# Reshaping a minibinder for a flagellar chaperone

Our target was a flagellar biosynthesis/type III secretory pathway chaperone from Gammaproteobacteria: MNDNKVNALCSHLEQEINWVASLNALLAEEKGLLETRQFKQLEDCASRKQDLSSKLEESAKQRLELINKADQTVADSLKEFLKGCTETEASQINTLNSKLAEVLTLCRKLNTVNGQVIANNLYVRQEIVNTLSGNKASAASVYNSHGNLTSSNENRHHEKA

We started from this 63-residue, three-helix minibinder: SEEEILRIYIIFKSLLRLFDEATPEERERVKELAREIVARSGDPRYEPNLKFFLFQARLRSQN

Structure prediction before any mutation:
């Protein structure tokens, strides 16, 4: 029983590492598409990113279901699960979990870089304001001239629609 | 059109930058705005970018 859970957990972690690696390659491709203004290909890129992220989220959910007990946090559930593992099994799981964290950290960085490629254009920021203003009125102060959220200011209360 | 595809990218990349700079309470508001933009647009091309934005937002909240 526990052998099956360890094998399933490692299988999820390994496939997630591979899917994030694919996502990171796709983000590098996206950067090139943004720089060369290949906009039709960006639409395909967005669909492929969504496919990969959906697979990642479903696999992560299934990993949690393997280890979750008594409504503990994910971190606490993993620690408790590892107490029931051999030292070899725990080392394997910890190694894979660390690798997954590494490739996910790269994913965040690559996506931030791609956002910077876009955000170096002042028209971009004005276009966001215009789009939000098309939803009417009190959205005008959400985004300041430095790209920062102004809603920490209490003179605006956006109710959830 | 090519301009609408780029506009969609711009919106969600900029929303993610705002999310990164926001407090936890503001972060929930940014996610609500992202969903509202998609709901009001009626354009299915927004959905892949919304889903990826929410994925990235989750990564930033867990680390």
């Amino acid at each position: 029983m526990n052998d099956n859970k360890v094998n399933a957990l490692c299988s999820h972690l390994e496939q997630e590492i591979n899917w994030v690696a694919s996502l990171n390659a796709l983000l590098a491709e996206e950067k090139g598409l943004l720089e060369t203004r290949q906009f039709k290909q960006l639409e395909d890129c967005a669909s492929r990113k969504q496919d990969l992220s959906s697979k990642l989220e479903e696999s992560a959910k299934q990993r949690l279901e393997l280890i979750n007990k008594a409504d503990q946090t994910v971190a606490d559930s993993l620690k408790e699960f590892l107490k029931g593992c051999t030292e070899t099994e725990a080392s394997q799981i910890n190694t894979l979990n660390s690798k997954l964290a590494e490739v996910l950290t790269l994913c965040r960085k690559l996506n931030t870089v791609n956002g910077q490629v876009i955000a170096n254009n002042l028209y971009v920021r004005q276009e966001i304001v215009n789009t939000l203003s098309g939803n009417k009125a009190s959205a005008a102060s959400v985004y300041n001239s430095h790209g920062n959220l102004t809603s920490s200011n209490e003179n605006r209360h956006h109710e959830k629609a | 059109s090519e301009e609408e595809i780029l506009r969609i990218y711009i919106i969600f990349k900029s929303l993610l930058r705002l999310f990164d700079e926001a407090t936890p309470e503001e972060r929930e508001r940014v996610k609500e705005l992202a969903r509202e933009i998609v709901a009001r647009s009626g354009d299915p091309r927004y959905e892949p970018n919304l889903k990826f934005f929410l994925f990235q937002a989750r990564l930033r909240s867990q680390n």

The site lay mostly on the target's helices. The binder's first helix met target E30, F39, L42 and I118, while its third ran along target L23, L27, L56 and L104, beside the polar R108 and N111. All structures and binding outcomes here were computed, with no experiment behind them.

In each round, a script made substitutions in the best design so far, which we'll call the template. Substitutions always refer to the binder.

## Round 1: Q56H

In silico, Q56H was expected to lower affinity, so the template stayed. The third-helix glutamine had rested against target N111. Histidine kept that contact and added a hydrogen bond, but binder K13 lost its own bond to N111, so the new bond may simply have displaced an old one.

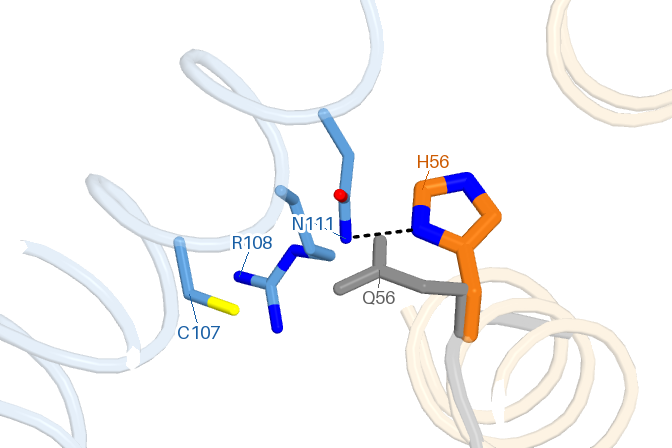
Q56H near target R108 and N111, with the old side chain gray, the new one orange and target residues blue. Dashes in these pictures mark polar contacts in a single prediction; the text follows the consensus of the predictions, so the two can differ.

## Round 2: L59V

In the L59V variant, predicted recognition of the target was poorer than in the template. Leucine on the third helix had reached both target L104 and R108, whereas the shorter valine reached only L104. Binder R60 also lost its hydrogen bond to target T112. Reach probably mattered, and leucine stayed.

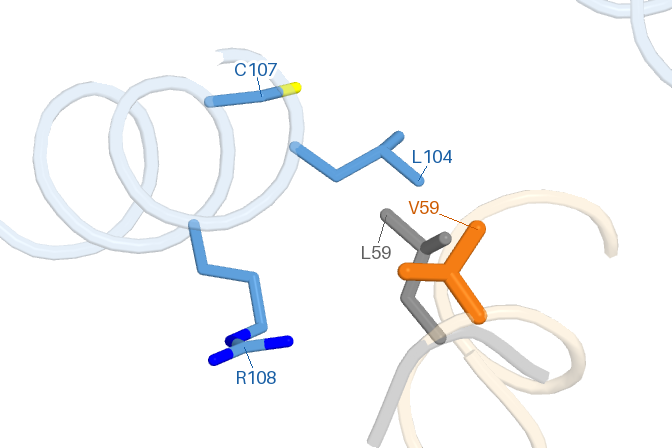
L59V beside target L104, C107 and R108.

## Round 3: L18S and L59M

Modelled binding after L18S and L59M was worse than the template's, and both were dropped. Binder L18, on the first helix, had touched target Y143, and binder L59 had touched target L104 and R108. The variant could not be placed reliably, leaving no new contacts to explain the loss.

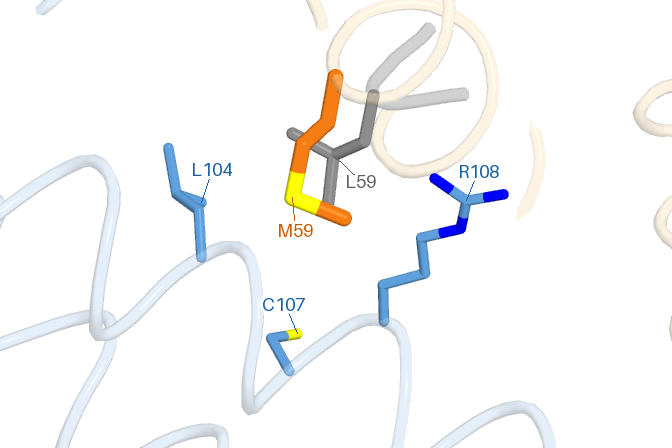
L59M beside target L104, C107 and R108.

## Round 4: R17K and V30I

With R17K and V30I, the binder was predicted to grip the target better, and this became the template. Both were conservative substitutions, one keeping a positive charge on the first helix and the other enlarging a hydrophobic side chain on the second. Neither position consistently met the target before or after, so the contacts did not explain the gain.

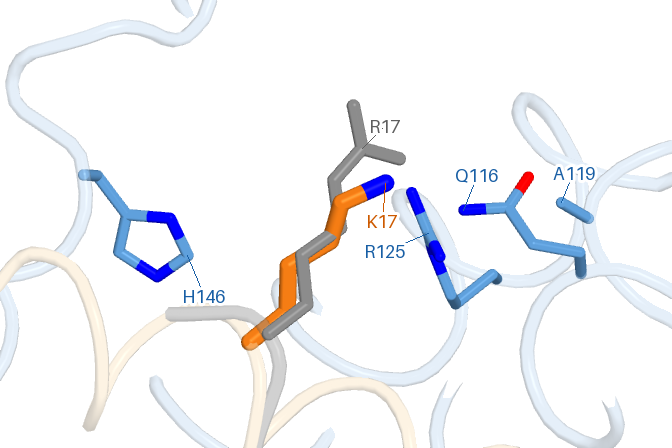
R17K with target Q116, A119, R125 and H146.

## Round 5: K13Q and R60S

The K13Q and R60S variant bound far better in the predictions, and both substitutions were carried forward. Binder K13, on the first helix, had sat near the like charge of target K49. Glutamine removed that charge while still bonding to target N111 and touching G115 and I118.

On the third helix, R60 had pressed against another positive residue, target R108, which serine only grazed. The binder shifted, bringing its Y9 against target I118. Relief of charge repulsion was a plausible reason for the gain, though we cannot divide the credit.

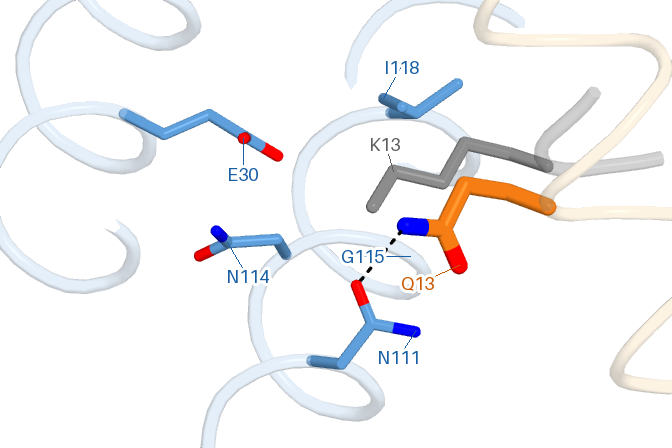
K13Q among target E30, N111, G115 and I118.

## Round 6: Q56E

In silico, Q56E left affinity about unchanged, and it was not kept. Glutamate preserved glutamine's contact with target N111 and added a salt bridge to target R108. Pairing charges means stripping some water from them, a cost that may have cancelled the benefit.

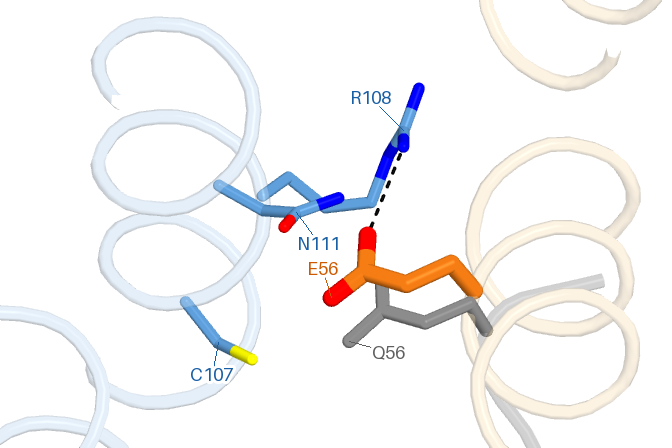
Q56E beside target C107, R108 and N111.

## Round 7: I11K and R45P

With I11K and R45P, computed recognition was far poorer than in the template, and the pair was discarded. Binder I11 had made no lasting target contact, while R45 had leaned on target E43. No dependable pose emerged. Lysine might have disturbed the first helix's packing, or proline the third helix's shape, but either was conjecture.

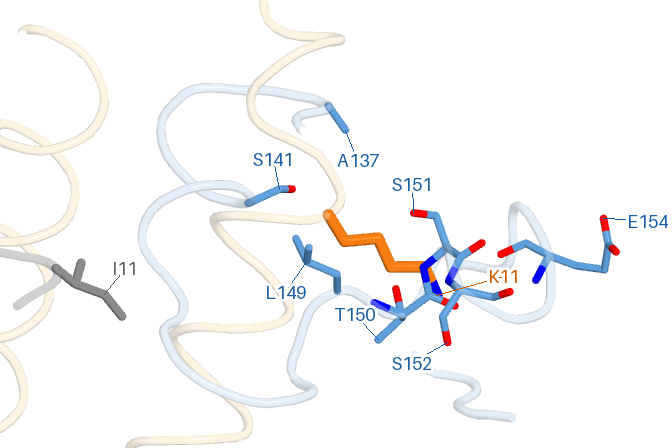
I11K, overlaid on the earlier design's pose, with target A137, S141 and L149.

## Round 8: I5K and F52Y

Predicted binding after I5K and F52Y was far worse than the template's, so neither stayed. On the first helix, lysine gave up isoleucine's contact with target L42 and formed a salt bridge with E43. On the third, tyrosine lost phenylalanine's contacts with target L23 and L27 and hydrogen-bonded to N111 as the binder moved. The new polar bonds apparently could not repay the lost hydrophobic packing.

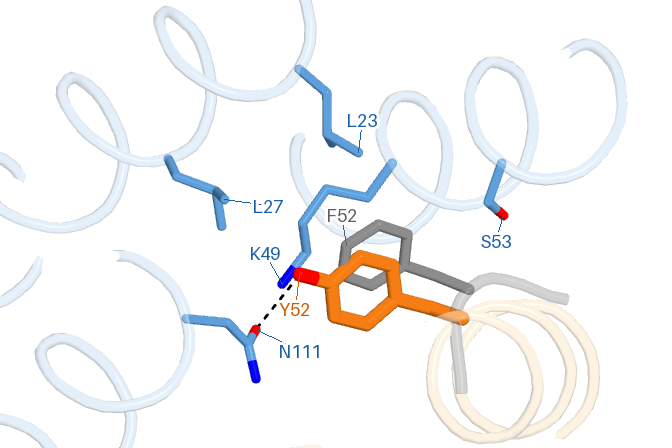
F52Y among target L23, L27, K49 and N111.

## Round 9: Y9N

With Y9N, the modelled grip was far worse, and tyrosine stayed. From the first helix, it had lain against target E30, L42, A46 and I118 and hydrogen-bonded to the backbone of L42 and A46. In an altered pose, asparagine merely brushed target E30, K49 and I118, probably too short and polar to fill the space.

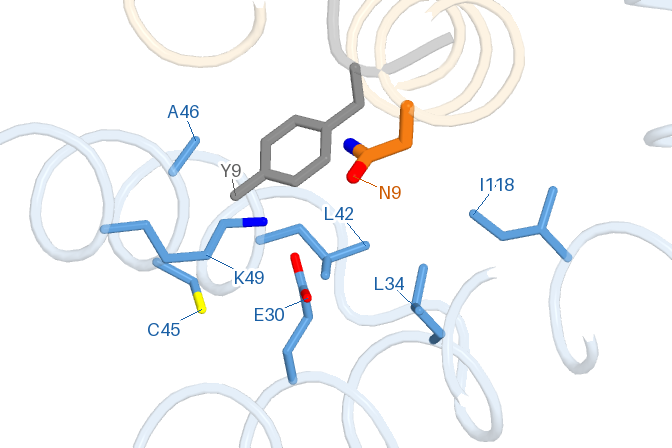
Y9N among target E30, L42, A46 and I118.

## Round 10: Y9S and S60L

The Y9S and S60L variant was predicted to bind far worse and was set aside. It removed the ring that had reached target L42 and A46, and put leucine where serine had skimmed target R108. Its placement was uncertain. The lost ring was a likely cause, although S60L could have contributed.

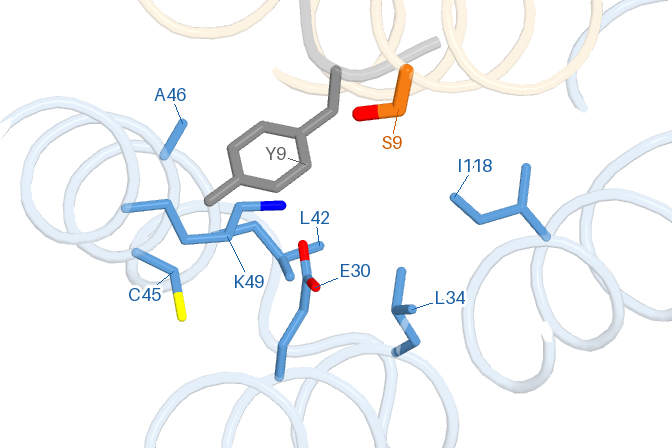
Y9S among target E30, L42, A46 and I118.

## Round 11: L16H and L59Y

In silico, L16H with L59Y lowered affinity, leaving the template as it was. Binder L16, on the first helix, had hardly met target N111, and histidine now hydrogen-bonded to it. Tyrosine at 59 held target L104 but lost R108, as valine had. In the shifted pose, binder F52 also replaced Q56 against target N111. Either substitution could have been responsible.

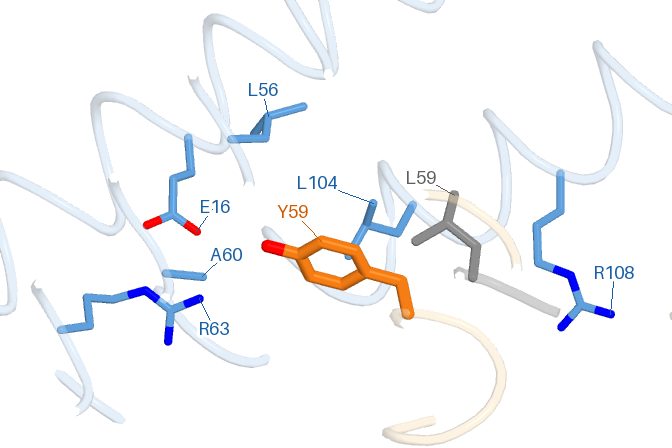
L59Y among target L56, L104 and R108.

## Round 12: F52D and Q56D

In the F52D and Q56D variant, predicted recognition was far poorer than in the template, and neither was retained. Binder F52 had covered target L23, L27 and K49, and binder Q56 had met target N111. There was no trustworthy new pose, but replacing an aromatic ring with a charge beside two leucines was probably costly.

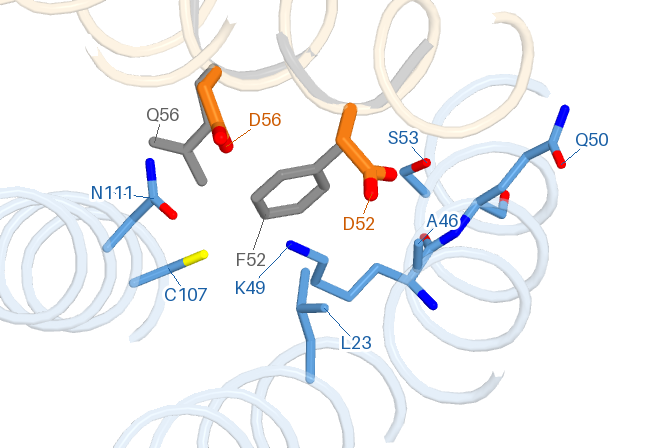
F52D and Q56D, overlaid on the earlier design's pose, with target L23, K49 and N111.

## Round 13: E21Q

Computed binding after E21Q was on par with that of the template, which stayed. The pose moved, but neither side chain at this first-helix position held a target contact, suggesting that its charge mattered little.

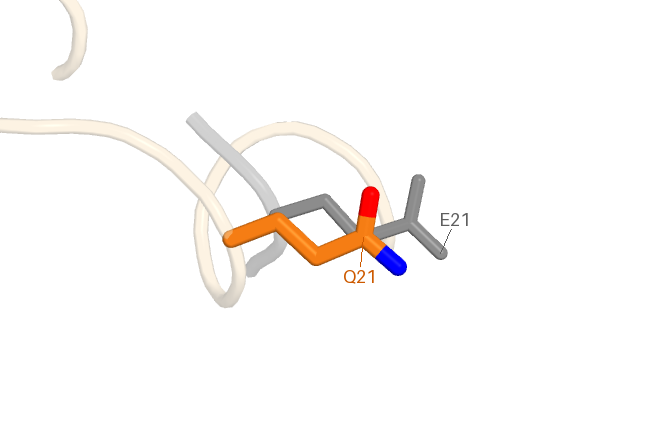
E21Q, with no target residue near enough to draw.

## Round 14: Y9M and S60E

With Y9M and S60E, the predicted grip was about the same, and the pair was not adopted. Methionine lost tyrosine's backbone hydrogen bonds and its contact with target A46, but kept target E30, L42 and I118 and added L34. Glutamate formed a salt bridge with target R108, which serine had scarcely reached, and the repositioned binder paired its R45 with target E43. A long hydrophobic side chain may have stood in for the ring, or the salt bridges may have masked a loss.

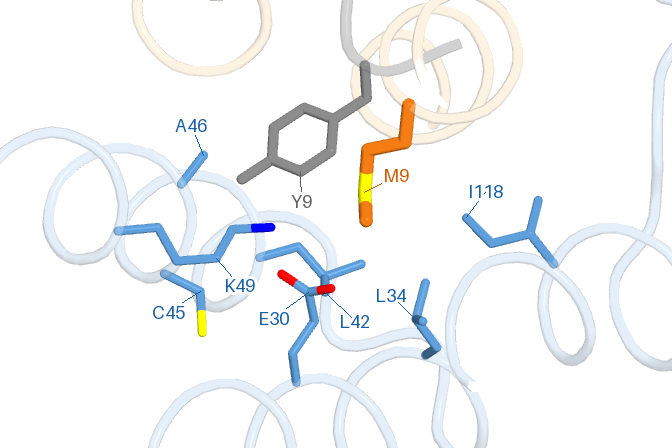
Y9M among target E30, L34, L42 and I118.

## Round 15: L16P

The L16P variant bound worse in the model and was dropped. Leucine and proline both only grazed target N111, but binder I5 lost target L42, and binder Q13 lost target G115. Proline lacks the backbone hydrogen that a helix uses for bonding, so it may have distorted the first helix.

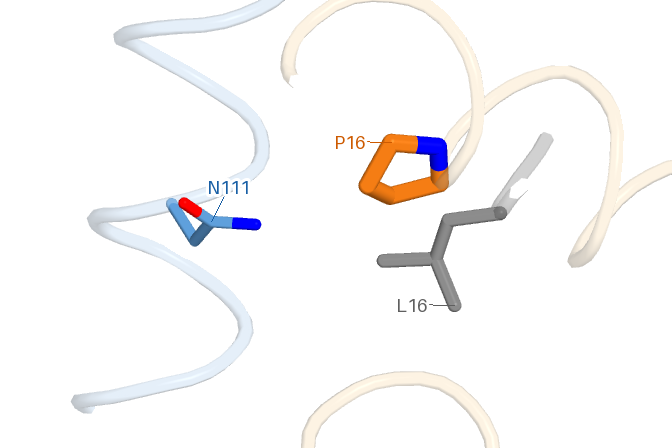
L16P beside target N111.

## Round 16: Y9G

In silico, Y9G sharply lowered affinity, and the template kept its tyrosine. Of the contacts with target E30, L42, A46 and I118, only a faint touch on I118 survived. The binder resettled with its L16 and Q56 against target R108, which apparently could not make up for the missing side chain.

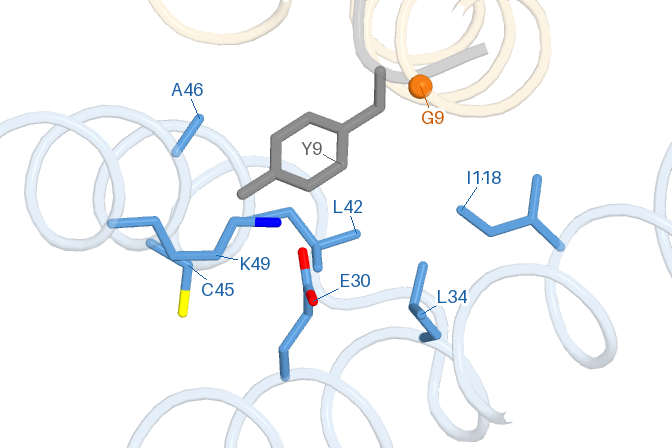
Y9G among target E30, L42, A46 and I118.

## Round 17: E47L

In the E47L variant, predicted recognition improved, making it the new template. Both side chains at this third-helix position only skimmed target Q50, so the effect was probably indirect. As the pose changed, binder E2 gained hydrogen bonds to the backbone of target F39 and K40, and binder L6 reached target I118. In exchange, binder Y9 lost its backbone bond to target L42 and its packing against A46, and binder Q13 left target I118.

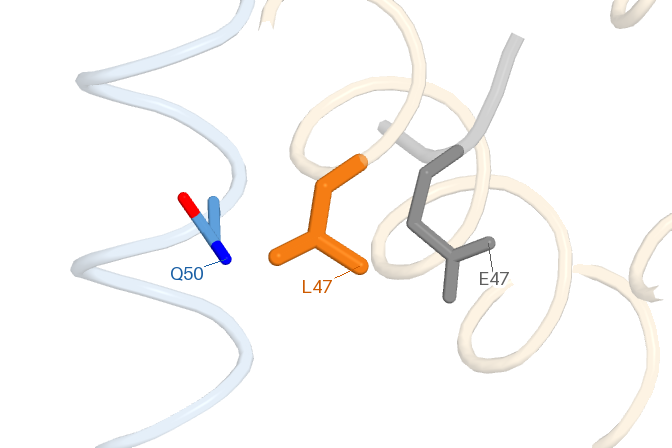
E47L beside target Q50.

## Round 18: E26H and K51L

Modelled binding after E26H and K51L was worse than the template's, and both were rejected. Position 26, on the second helix, had no stable target contact either way, and leucine at 51 met target Q50 as lysine had. However, the binder shifted and lost the contacts its E2 and L6 had just gained, which may have outweighed the recovery of its Y9 backbone bonds.

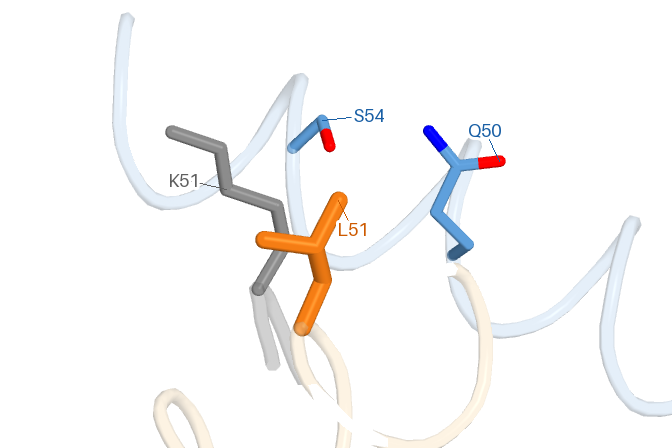
K51L beside target Q50 and S54.

## Round 19: A22G

With A22G, the binder's computed grip was about the same, so alanine stayed. This loop position made no persistent target contact in either form. A change of pose brought binder L33 against target A139, without evident benefit.

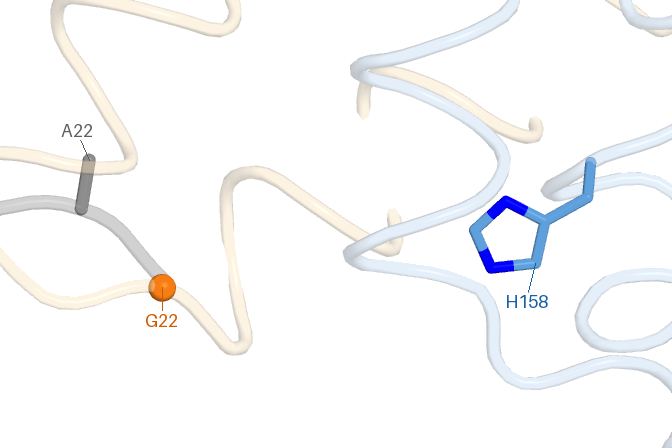
A22G with target H158.

## The design carrying K13Q, R17K, V30I, E47L and R60S

The best design overall came from round 17 and was predicted to bind far better than the start, with a confidently modelled interface: SEEEILRIYIIFQSLLKLFDEATPEERERIKELAREIVARSGDPRYLPNLKFFLFQARLSSQN

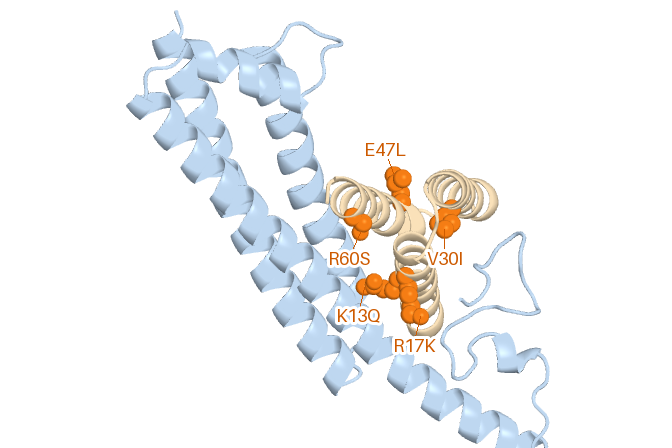
The final complex, with the target pale blue, the binder pale orange and side chains that differ from the start as orange spheres.

## What this target wanted

The predictions favored large hydrophobic side chains on two binder helices. On the first, Y9 lay against target E30, L34, L42 and I118, supported by binder I5, L6 and I10. Methionine served about equally at 9, though only tested alongside S60E. On the third, F52 and F55 covered the patch around target L23, while binder L59 spanned target L104 and R108.

Around these anchors, the predictions favored less positive charge facing target K49 and R108, with glutamine at 13 and serine at 60 as a pair. In the final model, binder Q13 bonded to target N111, and binder D20, Q56 and S60 all engaged target R108. Position 56 accepted glutamine or glutamate better than histidine, and leucine was preferred to glutamate at 47.

The predictions argued against small residues at 9 and proline at 16, and every variant that replaced F52 or L59 fell behind, though most carried a second substitution. Overall, they favored preserving hydrophobic packing over trading it for another hydrogen bond or salt bridge.